# Mutating a minibinder against pyridoxamine 5'-phosphate oxidase

The target is pyridoxamine 5'-phosphate oxidase from Actinomycetes.

Target sequence: MDTASAPTGPAAAGELTSEECWERLARHELGRLAYRLVDEVHLVPINYVVDGGALLFRTAAGGKLLAAALHSEVALEIDWHDTSSAWSVVARGRLRRLDEREEHRLDAEVRQSWLEGPTYDVVELRPTVVTGRSFQLRARPAELADAD

Starting binder: HNNSFEFDLEEFLEFLRRRYPSLSEEVFEIIREAWEENEGEVNAMFDSLRERLSPGDFREVKKAFLEYLQ

Here is the predicted structure of the unmutated complex.
Amino acid sequence: MDTASAPTGPAAAGELTSEECWERLARHELGRLAYRLVDEVHLVPINYVVDGGALLFRTAAGGKLLAAALHSEVALEIDWHDTSSAWSVVARGRLRRLDEREEHRLDAEVRQSWLEGPTYDVVELRPTVVTGRSFQLRARPAELADAD
Amino acid sequence: HNNSFEFDLEEFLEFLRRRYPSLSEEVFEIIREAWEENEGEVNAMFDSLRERLSPGDFREVKKAFLEYLQ
Repeated sequence: MDTASAPTGPAAAGELTSEECWERLARHELGRLAYRLVDEVHLVPINYVVDGGALLFRTAAGGKLLAAALHSEVALEIDWHDTSSAWSVVARGRLRRLDEREEHRLDAEVRQSWLEGPTYDVVELRPTVVTGRSFQLRARPAELADAD
Repeated sequence: HNNSFEFDLEEFLEFLRRRYPSLSEEVFEIIREAWEENEGEVNAMFDSLRERLSPGDFREVKKAFLEYLQ
């Protein structure tokens, strides 16, 4: 059957395996962290690294916001796309602040973020659930012209 | 497990008392009870407070909490 004349959305969606999710987490460094605080949902960008089945990131000094969120489930999301395909990964779990002895797990390249100053917290997300989806896409000229 | 820093309830309560001095001591007792009952999970504490405090008191406690985090 020839359907070349009709535009289509994603041709197929698939579930990523755990290994595929972690490969993508390891190859990326920018995610969105989601958490609830009372009756509000917050979403912030974070730069993270993968270490030993966990995600590590630095957060601004002050600590109270993150301390308030530590005992609730949070989610970190990453995604990617090109003209023909896309995928997303969501990691869910609880946050833990690393103490000074554990900060070596966040290597020197990330510590070079001196613009934040020496007063920061290093946070670990050890996911209990990691899920991912993949899609085949069809290029959309208007969206490609507007996107980026 | 308590391997991370904890939200400091008593520091928040001191802030709350200064910010809204007309709140009754019963409100503070209810907050402490909700905190203990929920093992220090802030969102669960506030879920409990919504059911246990008057709407007006809940709104003040919530507002103080969000201010405290700033």

All structures and binding effects here are computed, not measured.

## Step 1: Asn3→Ser

Binder loop residue Asn3 only grazes target Arg97. Does a smaller polar side chain matter?

Result: Predicted affinity is essentially unchanged. Serine grazes Arg97 too. The starting binder remains the template, the best design so far.

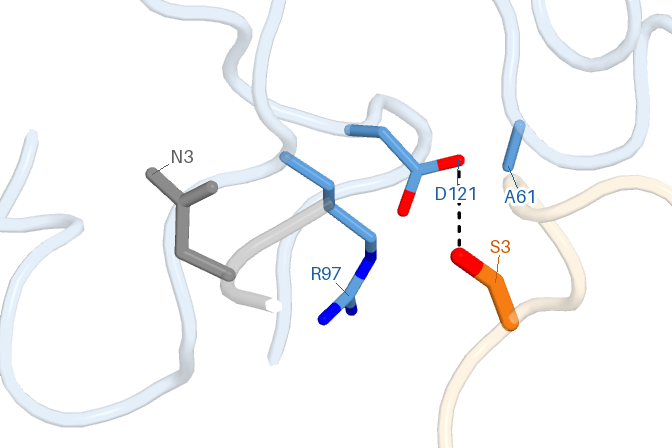
Asn3→Ser, with the old side chain gray, the new one orange, and target Ala61, Arg97 and Asp121 blue. Here and below, any dashes link polar atoms that lie close in one sampled model; only those that persist from model to model count as bonds in the text.

## Step 2: His1→Asn + Glu6→Gly + Asp8→Ser + Glu29→Asp

Binder loop residue Glu6 hydrogen-bonds to target His71; the other three make no lasting contact. What does replacing them do?

Result: Predicted binding is similar, and the template stays. That hydrogen bond disappears, as do contacts from binder Phe7 and Tyr68, while binder Leu66 meets target Leu37. The lost interactions may be minor or offset.

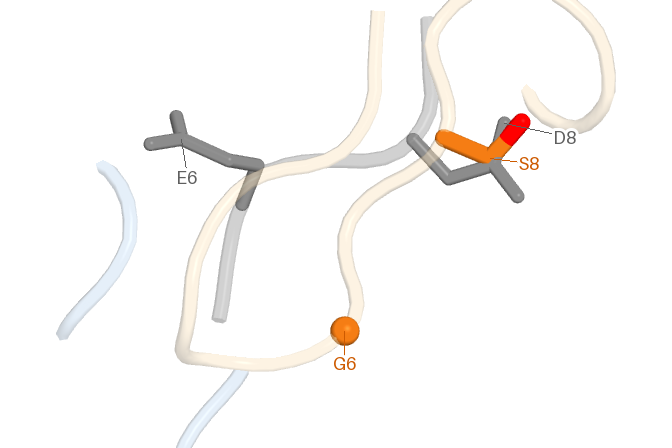
Glu6→Gly + Asp8→Ser, with no target residue near enough to show.

## Step 3: Ser4→Asp + Phe5→Tyr + Glu41→Leu

In the binder's loops, Ser4 is free, Phe5 nestles against target Leu66, Ala67, Leu70 and Arg97, and Glu41 meets target His71. How do these mutations fare?

Result: They are predicted to weaken binding and are dropped. Tyr5 contacts target Arg97 and Asp121 but leaves the nonpolar residues, perhaps because its hydroxyl suits them poorly. Binder Lys62 also loses its salt bridge to target Asp39. No single cause is isolated.

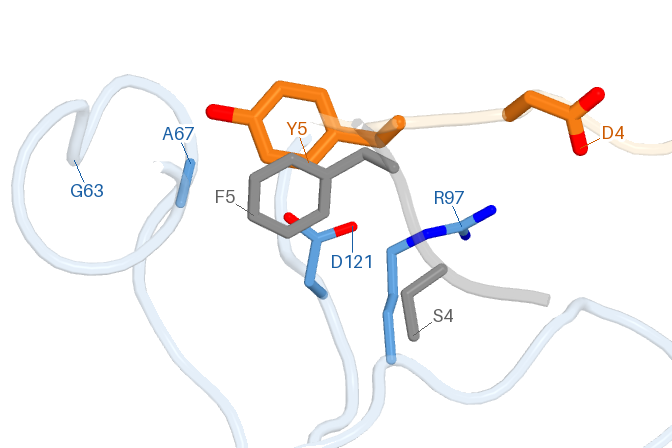
Phe5→Tyr + Ser4→Asp with target Gly63, Ala67, Arg97 and Asp121.

## Step 4: Leu66→Phe

Binder Leu66, in helix 4, only brushes target Glu40. What does an aromatic ring do here?

Result: Predicted affinity is higher, and Phe66 enters the template. The ring lies against target Leu37, Val38 and Glu40, probably burying surface that leucine covers poorly, although binder Tyr68 stops packing against target Lys64.

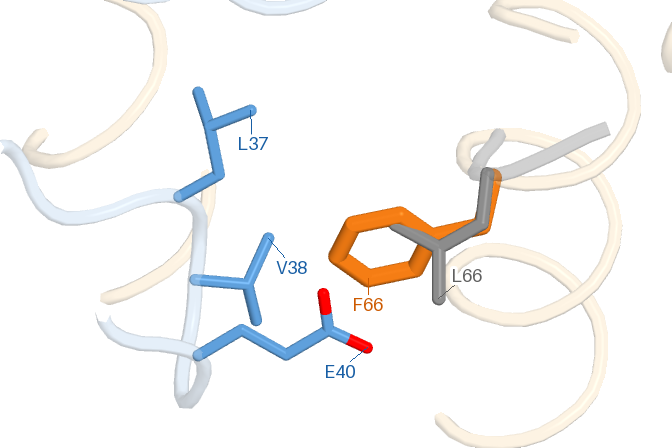
Leu66→Phe with target Leu37, Val38 and Glu40.

## Step 5: Ser22→Gly

Binder loop residue Ser22 has no stable target contact. Does flexible glycine make a difference?

Result: The calculation shows no real preference, so the template stands. Glycine also lacks a partner, though binder Tyr68 again rests against target Lys64.

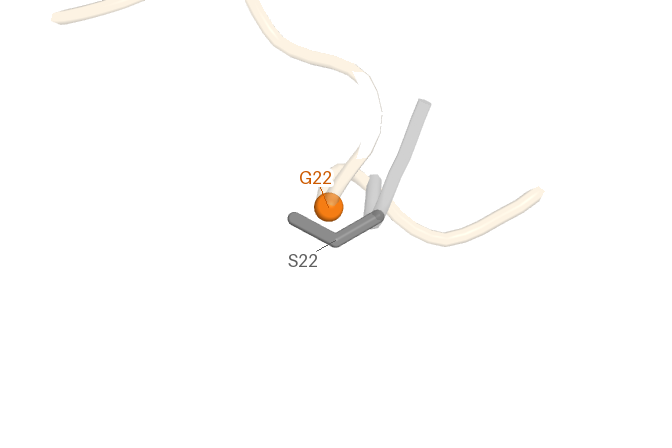
Ser22→Gly, with no target residue within drawing range.

## Step 6: Leu9→Phe + Ser22→Gly + Asn38→Gly + Glu41→Ile

Binder Glu41 touches target His71, hydrogen-bonds to Ser72 and pairs with Arg94. Binder Leu9 (helix 1), Ser22 and Asn38 (helix 2) lack steady contacts. What happens when all four change?

Result: Predicted binding is stronger, and all four carry forward. Ile41 keeps only the His71 contact, and the others gain none, so contacts do not explain the gain.

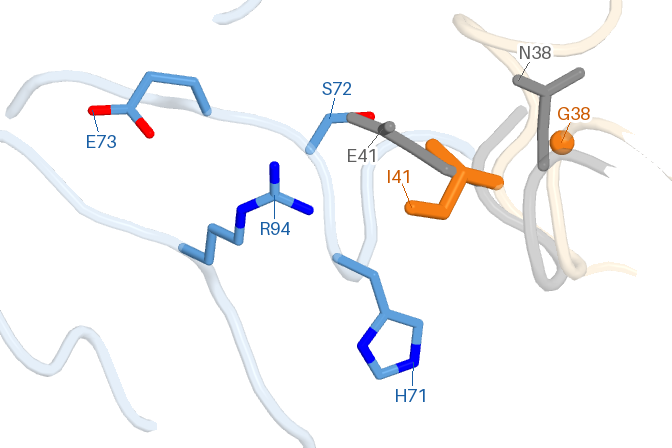
Glu41→Ile + Asn38→Gly with target His71, Ser72, Glu73 and Arg94.

## Step 7: Phe46→Val + Asp47→Glu + Lys62→Gln + Gln70→Val

Binder Phe46 (helix 3) and Lys62 (helix 4) touch target Val38. Binder Asp47 and Lys62 form salt bridges with target Arg36 and Asp39 respectively, while terminal Gln70 skims target Lys64. How does this set affect binding?

Result: Predicted affinity is far lower, and no reliable bound arrangement emerges. Shrinking Phe46 and neutralizing Lys62 could both undermine the hold on target Val38 and Asp39. The template is kept.

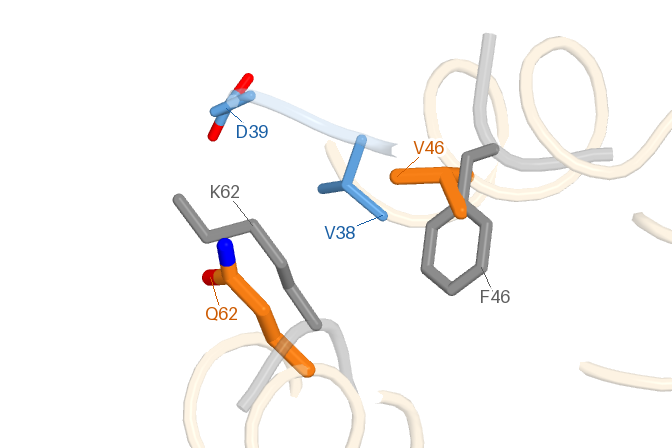
Lys62→Gln + Phe46→Val with target Val38 and Asp39.

## Step 8: His1→Asn

The binder's first residue has no consistent target partner. What does this mutation do alone?

Result: Expected affinity stays level, and the mutation is not retained. Asn1 makes only glancing contact with target Glu100, probably too little to matter.

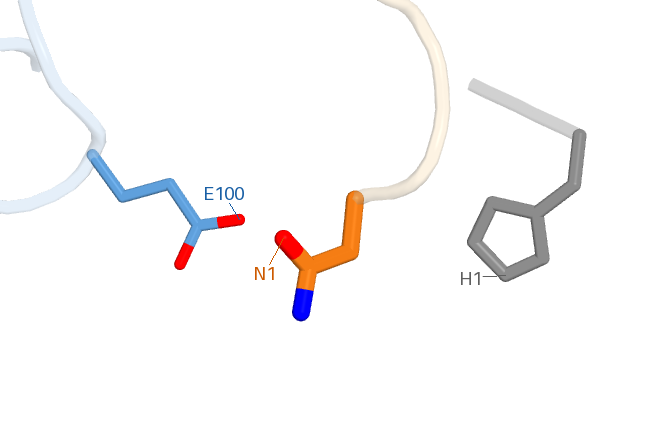
His1→Asn with target Glu100.

## Step 9: Glu6→Arg + Phe7→Ile + Phe46→Ile + Gln70→Met

In the template, Glu6 pairs with target Arg97, loop residue Phe7 meets target Ala68, Phe46 meets target Val38, and Gln70 skims target Lys64. What follows from these replacements?

Result: The set is strongly disfavored by the calculation and discarded, with the binder's placement uncertain. Arginine may repel Arg97, and isoleucines may fill less space than the rings, but these effects cannot be separated.

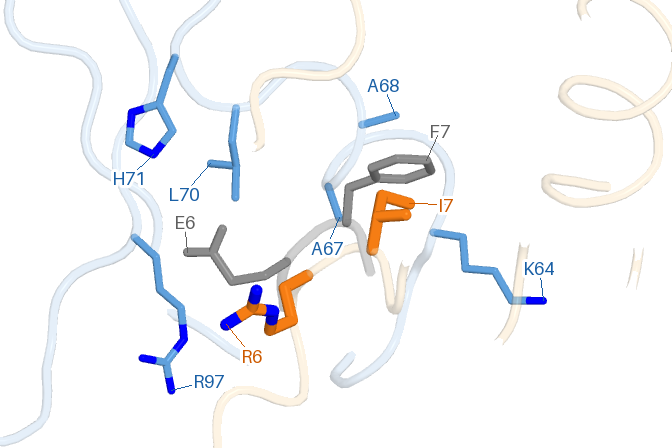
Phe7→Ile + Glu6→Arg with target residues including Ala68, His71 and Arg97.

## Step 10: Phe5→Ile + Phe66→His + Leu69→Tyr

Binder Phe5 now spans target Thr59, Leu66, Ala67, Leu70, Arg97, Asp121 and Val123. In binder helix 4, Phe66 covers target Leu37, Val38, Glu40 and Leu65, while Leu69 meets target Lys64, Leu65 and Ala68. Which way does binding move?

Result: Predicted binding is weaker, so the template stays. On the target, Ile5 retains Leu66, Arg97 and Asp121, adding a backbone hydrogen bond to the last; His66 keeps only Leu37; Tyr69 meets Lys64 and Ala67. Reduced nonpolar coverage is the likely cost.

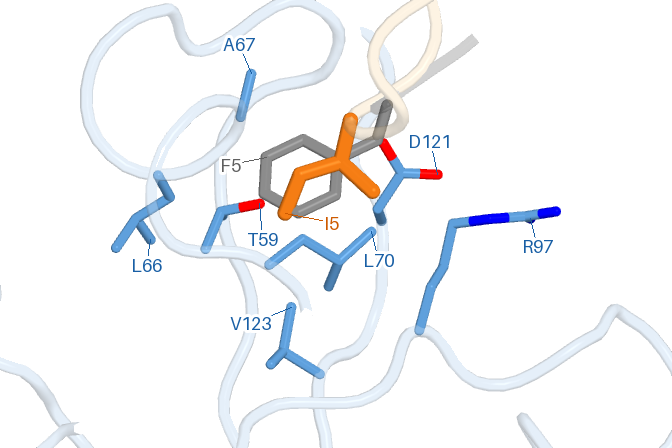
Phe5→Ile with target Thr59, Leu66, Ala67, Leu70, Arg97, Asp121 and Val123.

## Step 11: Lys63→Asp + Phe65→Leu + Tyr68→His

In binder helix 4, Lys63 lacks a partner, Phe65 touches target Leu37, Val38 and Ala68, and Tyr68 grazes target Lys64. What is the combined effect of replacing them?

Result: The mutations are expected to enhance affinity and join the template. Binder Leu65 keeps only target Leu37, His68 still grazes target Lys64, and Leu69 loses target Ala68. These sparser contacts leave the improvement unexplained.

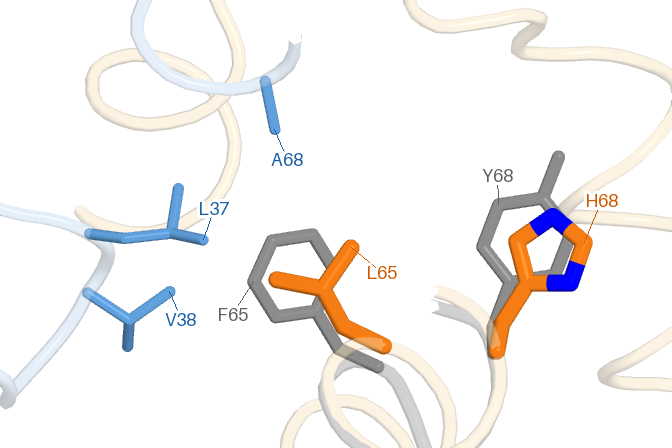
Phe65→Leu + Tyr68→His with target Leu37, Val38 and Ala68.

## Step 12: Glu6→Arg + Asn43→Val + Phe66→Arg

Binder Asn43, in helix 3, hydrogen-bonds to target Ser72 and the backbone of Arg36 and Val38. Glu6 now brushes target Ala67 and Arg97, and Phe66 covers the patch around target Leu37. How does this combination fare?

Result: It is expected to reduce affinity sharply and is dropped. Val43 touches target Arg36 and Ser72 without hydrogen bonds, Arg66 trades nonpolar contacts for a salt bridge to target Glu40, and Arg6 skims target Ala67. The new charge pair apparently cannot offset the losses.

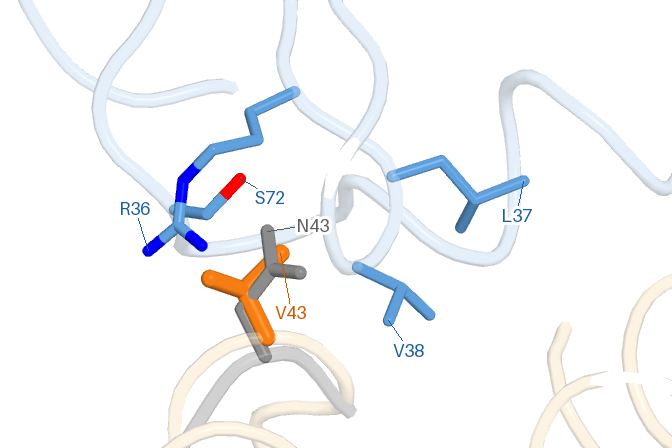
Asn43→Val with target Arg36, Leu37, Val38 and Ser72.

## Step 13: Phe5→His + Glu6→Met + Asn43→Ile + His68→Asp

Binder Phe5 covers the patch around target Leu70, Asn43 bonds to the target backbone, and Glu6 and His68 make only light contact. What do these mutations bring?

Result: Predicted binding is much weaker, with no trustworthy complex, and the template stands. Isoleucine cannot make asparagine's side-chain hydrogen bonds, and histidine is more polar than phenylalanine; either could contribute.

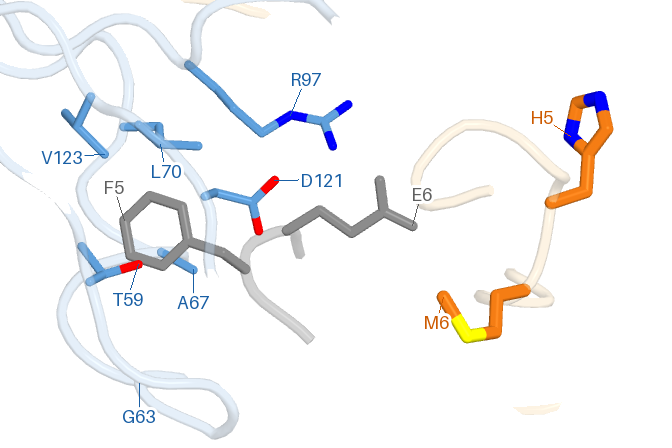
Phe5→His + Glu6→Met overlaid on the template's pose, with target residues including Ala67, Leu70 and Arg97.

## Step 14: Lys62→Met

Binder Lys62 lies along target Val38 and forms a salt bridge with Asp39. What happens with an uncharged side chain of similar size?

Result: This mutation alone is predicted to weaken binding greatly and is rejected. The binder cannot be placed with confidence. Methionine could offer similar packing, so the missing positive charge is the likeliest cause.

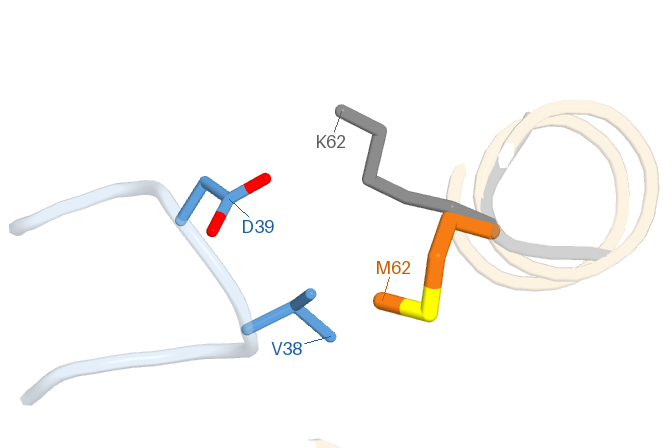
Lys62→Met overlaid on the template's pose, with target Val38 and Asp39.

## Step 15: Phe5→Tyr + Ile41→Tyr + Phe46→Glu + Leu65→Ser

These binder residues contact, in order, the target's Leu70 patch, His71, Val38 and Leu37. How do more polar side chains perform?

Result: The calculation heavily disfavors them and finds no dependable binding mode, leaving the template unchanged. Burying polar groups against largely nonpolar surface is probably costly, and Glu46 might repel target Asp39.

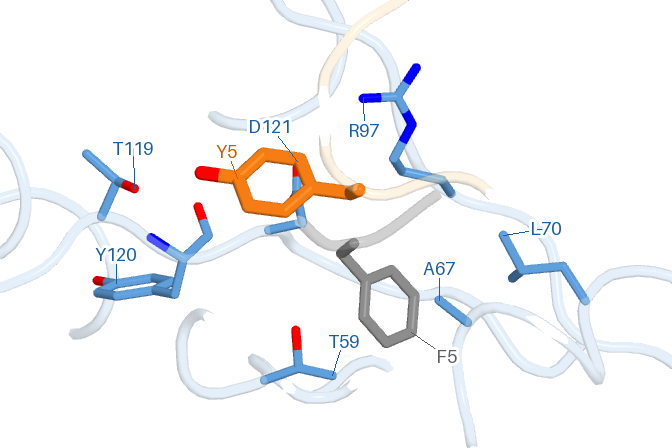
Phe5→Tyr overlaid on the template's pose, with target residues including Leu70, Arg97 and Asp121.

## Step 16: Ile41→Asn + Asn43→Tyr + Asp47→Lys + His68→Ile

Binder Ile41 touches target His71, Asn43 bonds to the target backbone, Asp47 pairs with target Arg36, and His68 grazes target Lys64. What does changing them do?

Result: Predicted affinity is much lower, the bound geometry is unresolved, and the set is dropped. Tyrosine may be too bulky for Asn43's site, and Lys47 may repel target Arg36.

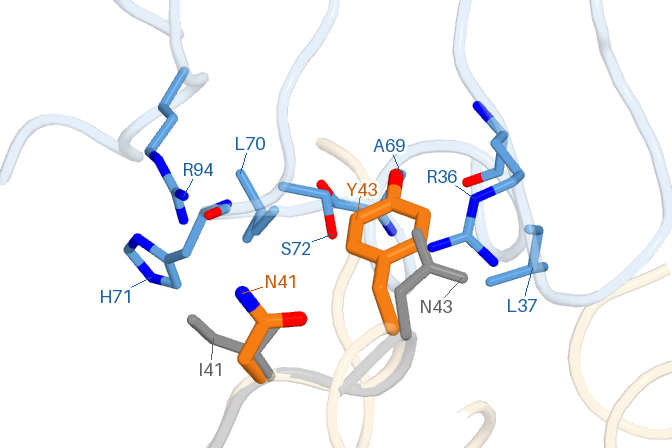
Asn43→Tyr + Ile41→Asn overlaid on the template's pose, with target residues including Arg36, His71 and Ser72.

## What this target wants from a binder

The best design is the template from step 11, combining the mutations of steps 4, 6 and 11. Its predicted binding is far stronger than the starting binder's, and its interface is modelled with confidence.

Final binder: HNNSFEFDFEEFLEFLRRRYPGLSEEVFEIIREAWEEGEGIVNAMFDSLRERLSPGDFREVKDALFEHLQ

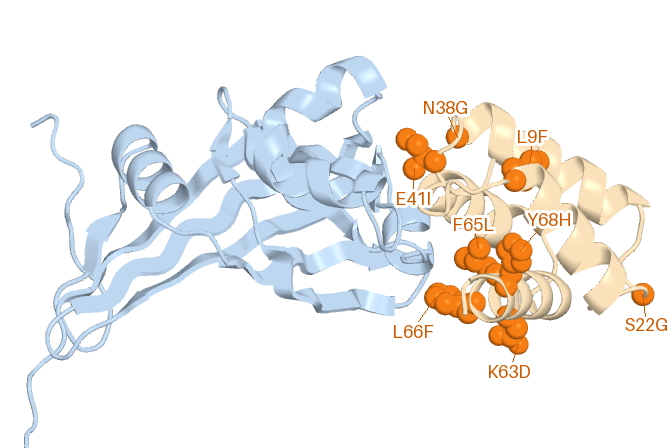
The final complex, with the target pale blue, the binder pale orange, and side chains that differ from the start as orange spheres.

The predictions most directly favor a large nonpolar ring at binder position 66, over target Leu37 and Val38, and a positive charge at position 62, facing target Asp39. Each is supported by a single mutation.

With less certainty, since the evidence comes from combined mutations, they favor binder Phe5 on the patch around target Leu66 and Leu70, Phe46 on target Val38, a compact hydrogen-bonding Asn43 against the target backbone, and an acidic Asp47 opposite target Arg36. Nonpolar binder residues Phe7, Ile41, Val42, Leu65 and Leu69 complete the modelled interface, along with Arg50, which pairs with target Asp39.

The calculations argue against neutralizing binder Lys62, removing Asn43's hydrogen bonds, or placing smaller or more polar side chains at positions 5, 46 and 66. The mutations tried alone at positions 1, 3 and 22 make little difference, and more contacts do not always mean higher predicted affinity.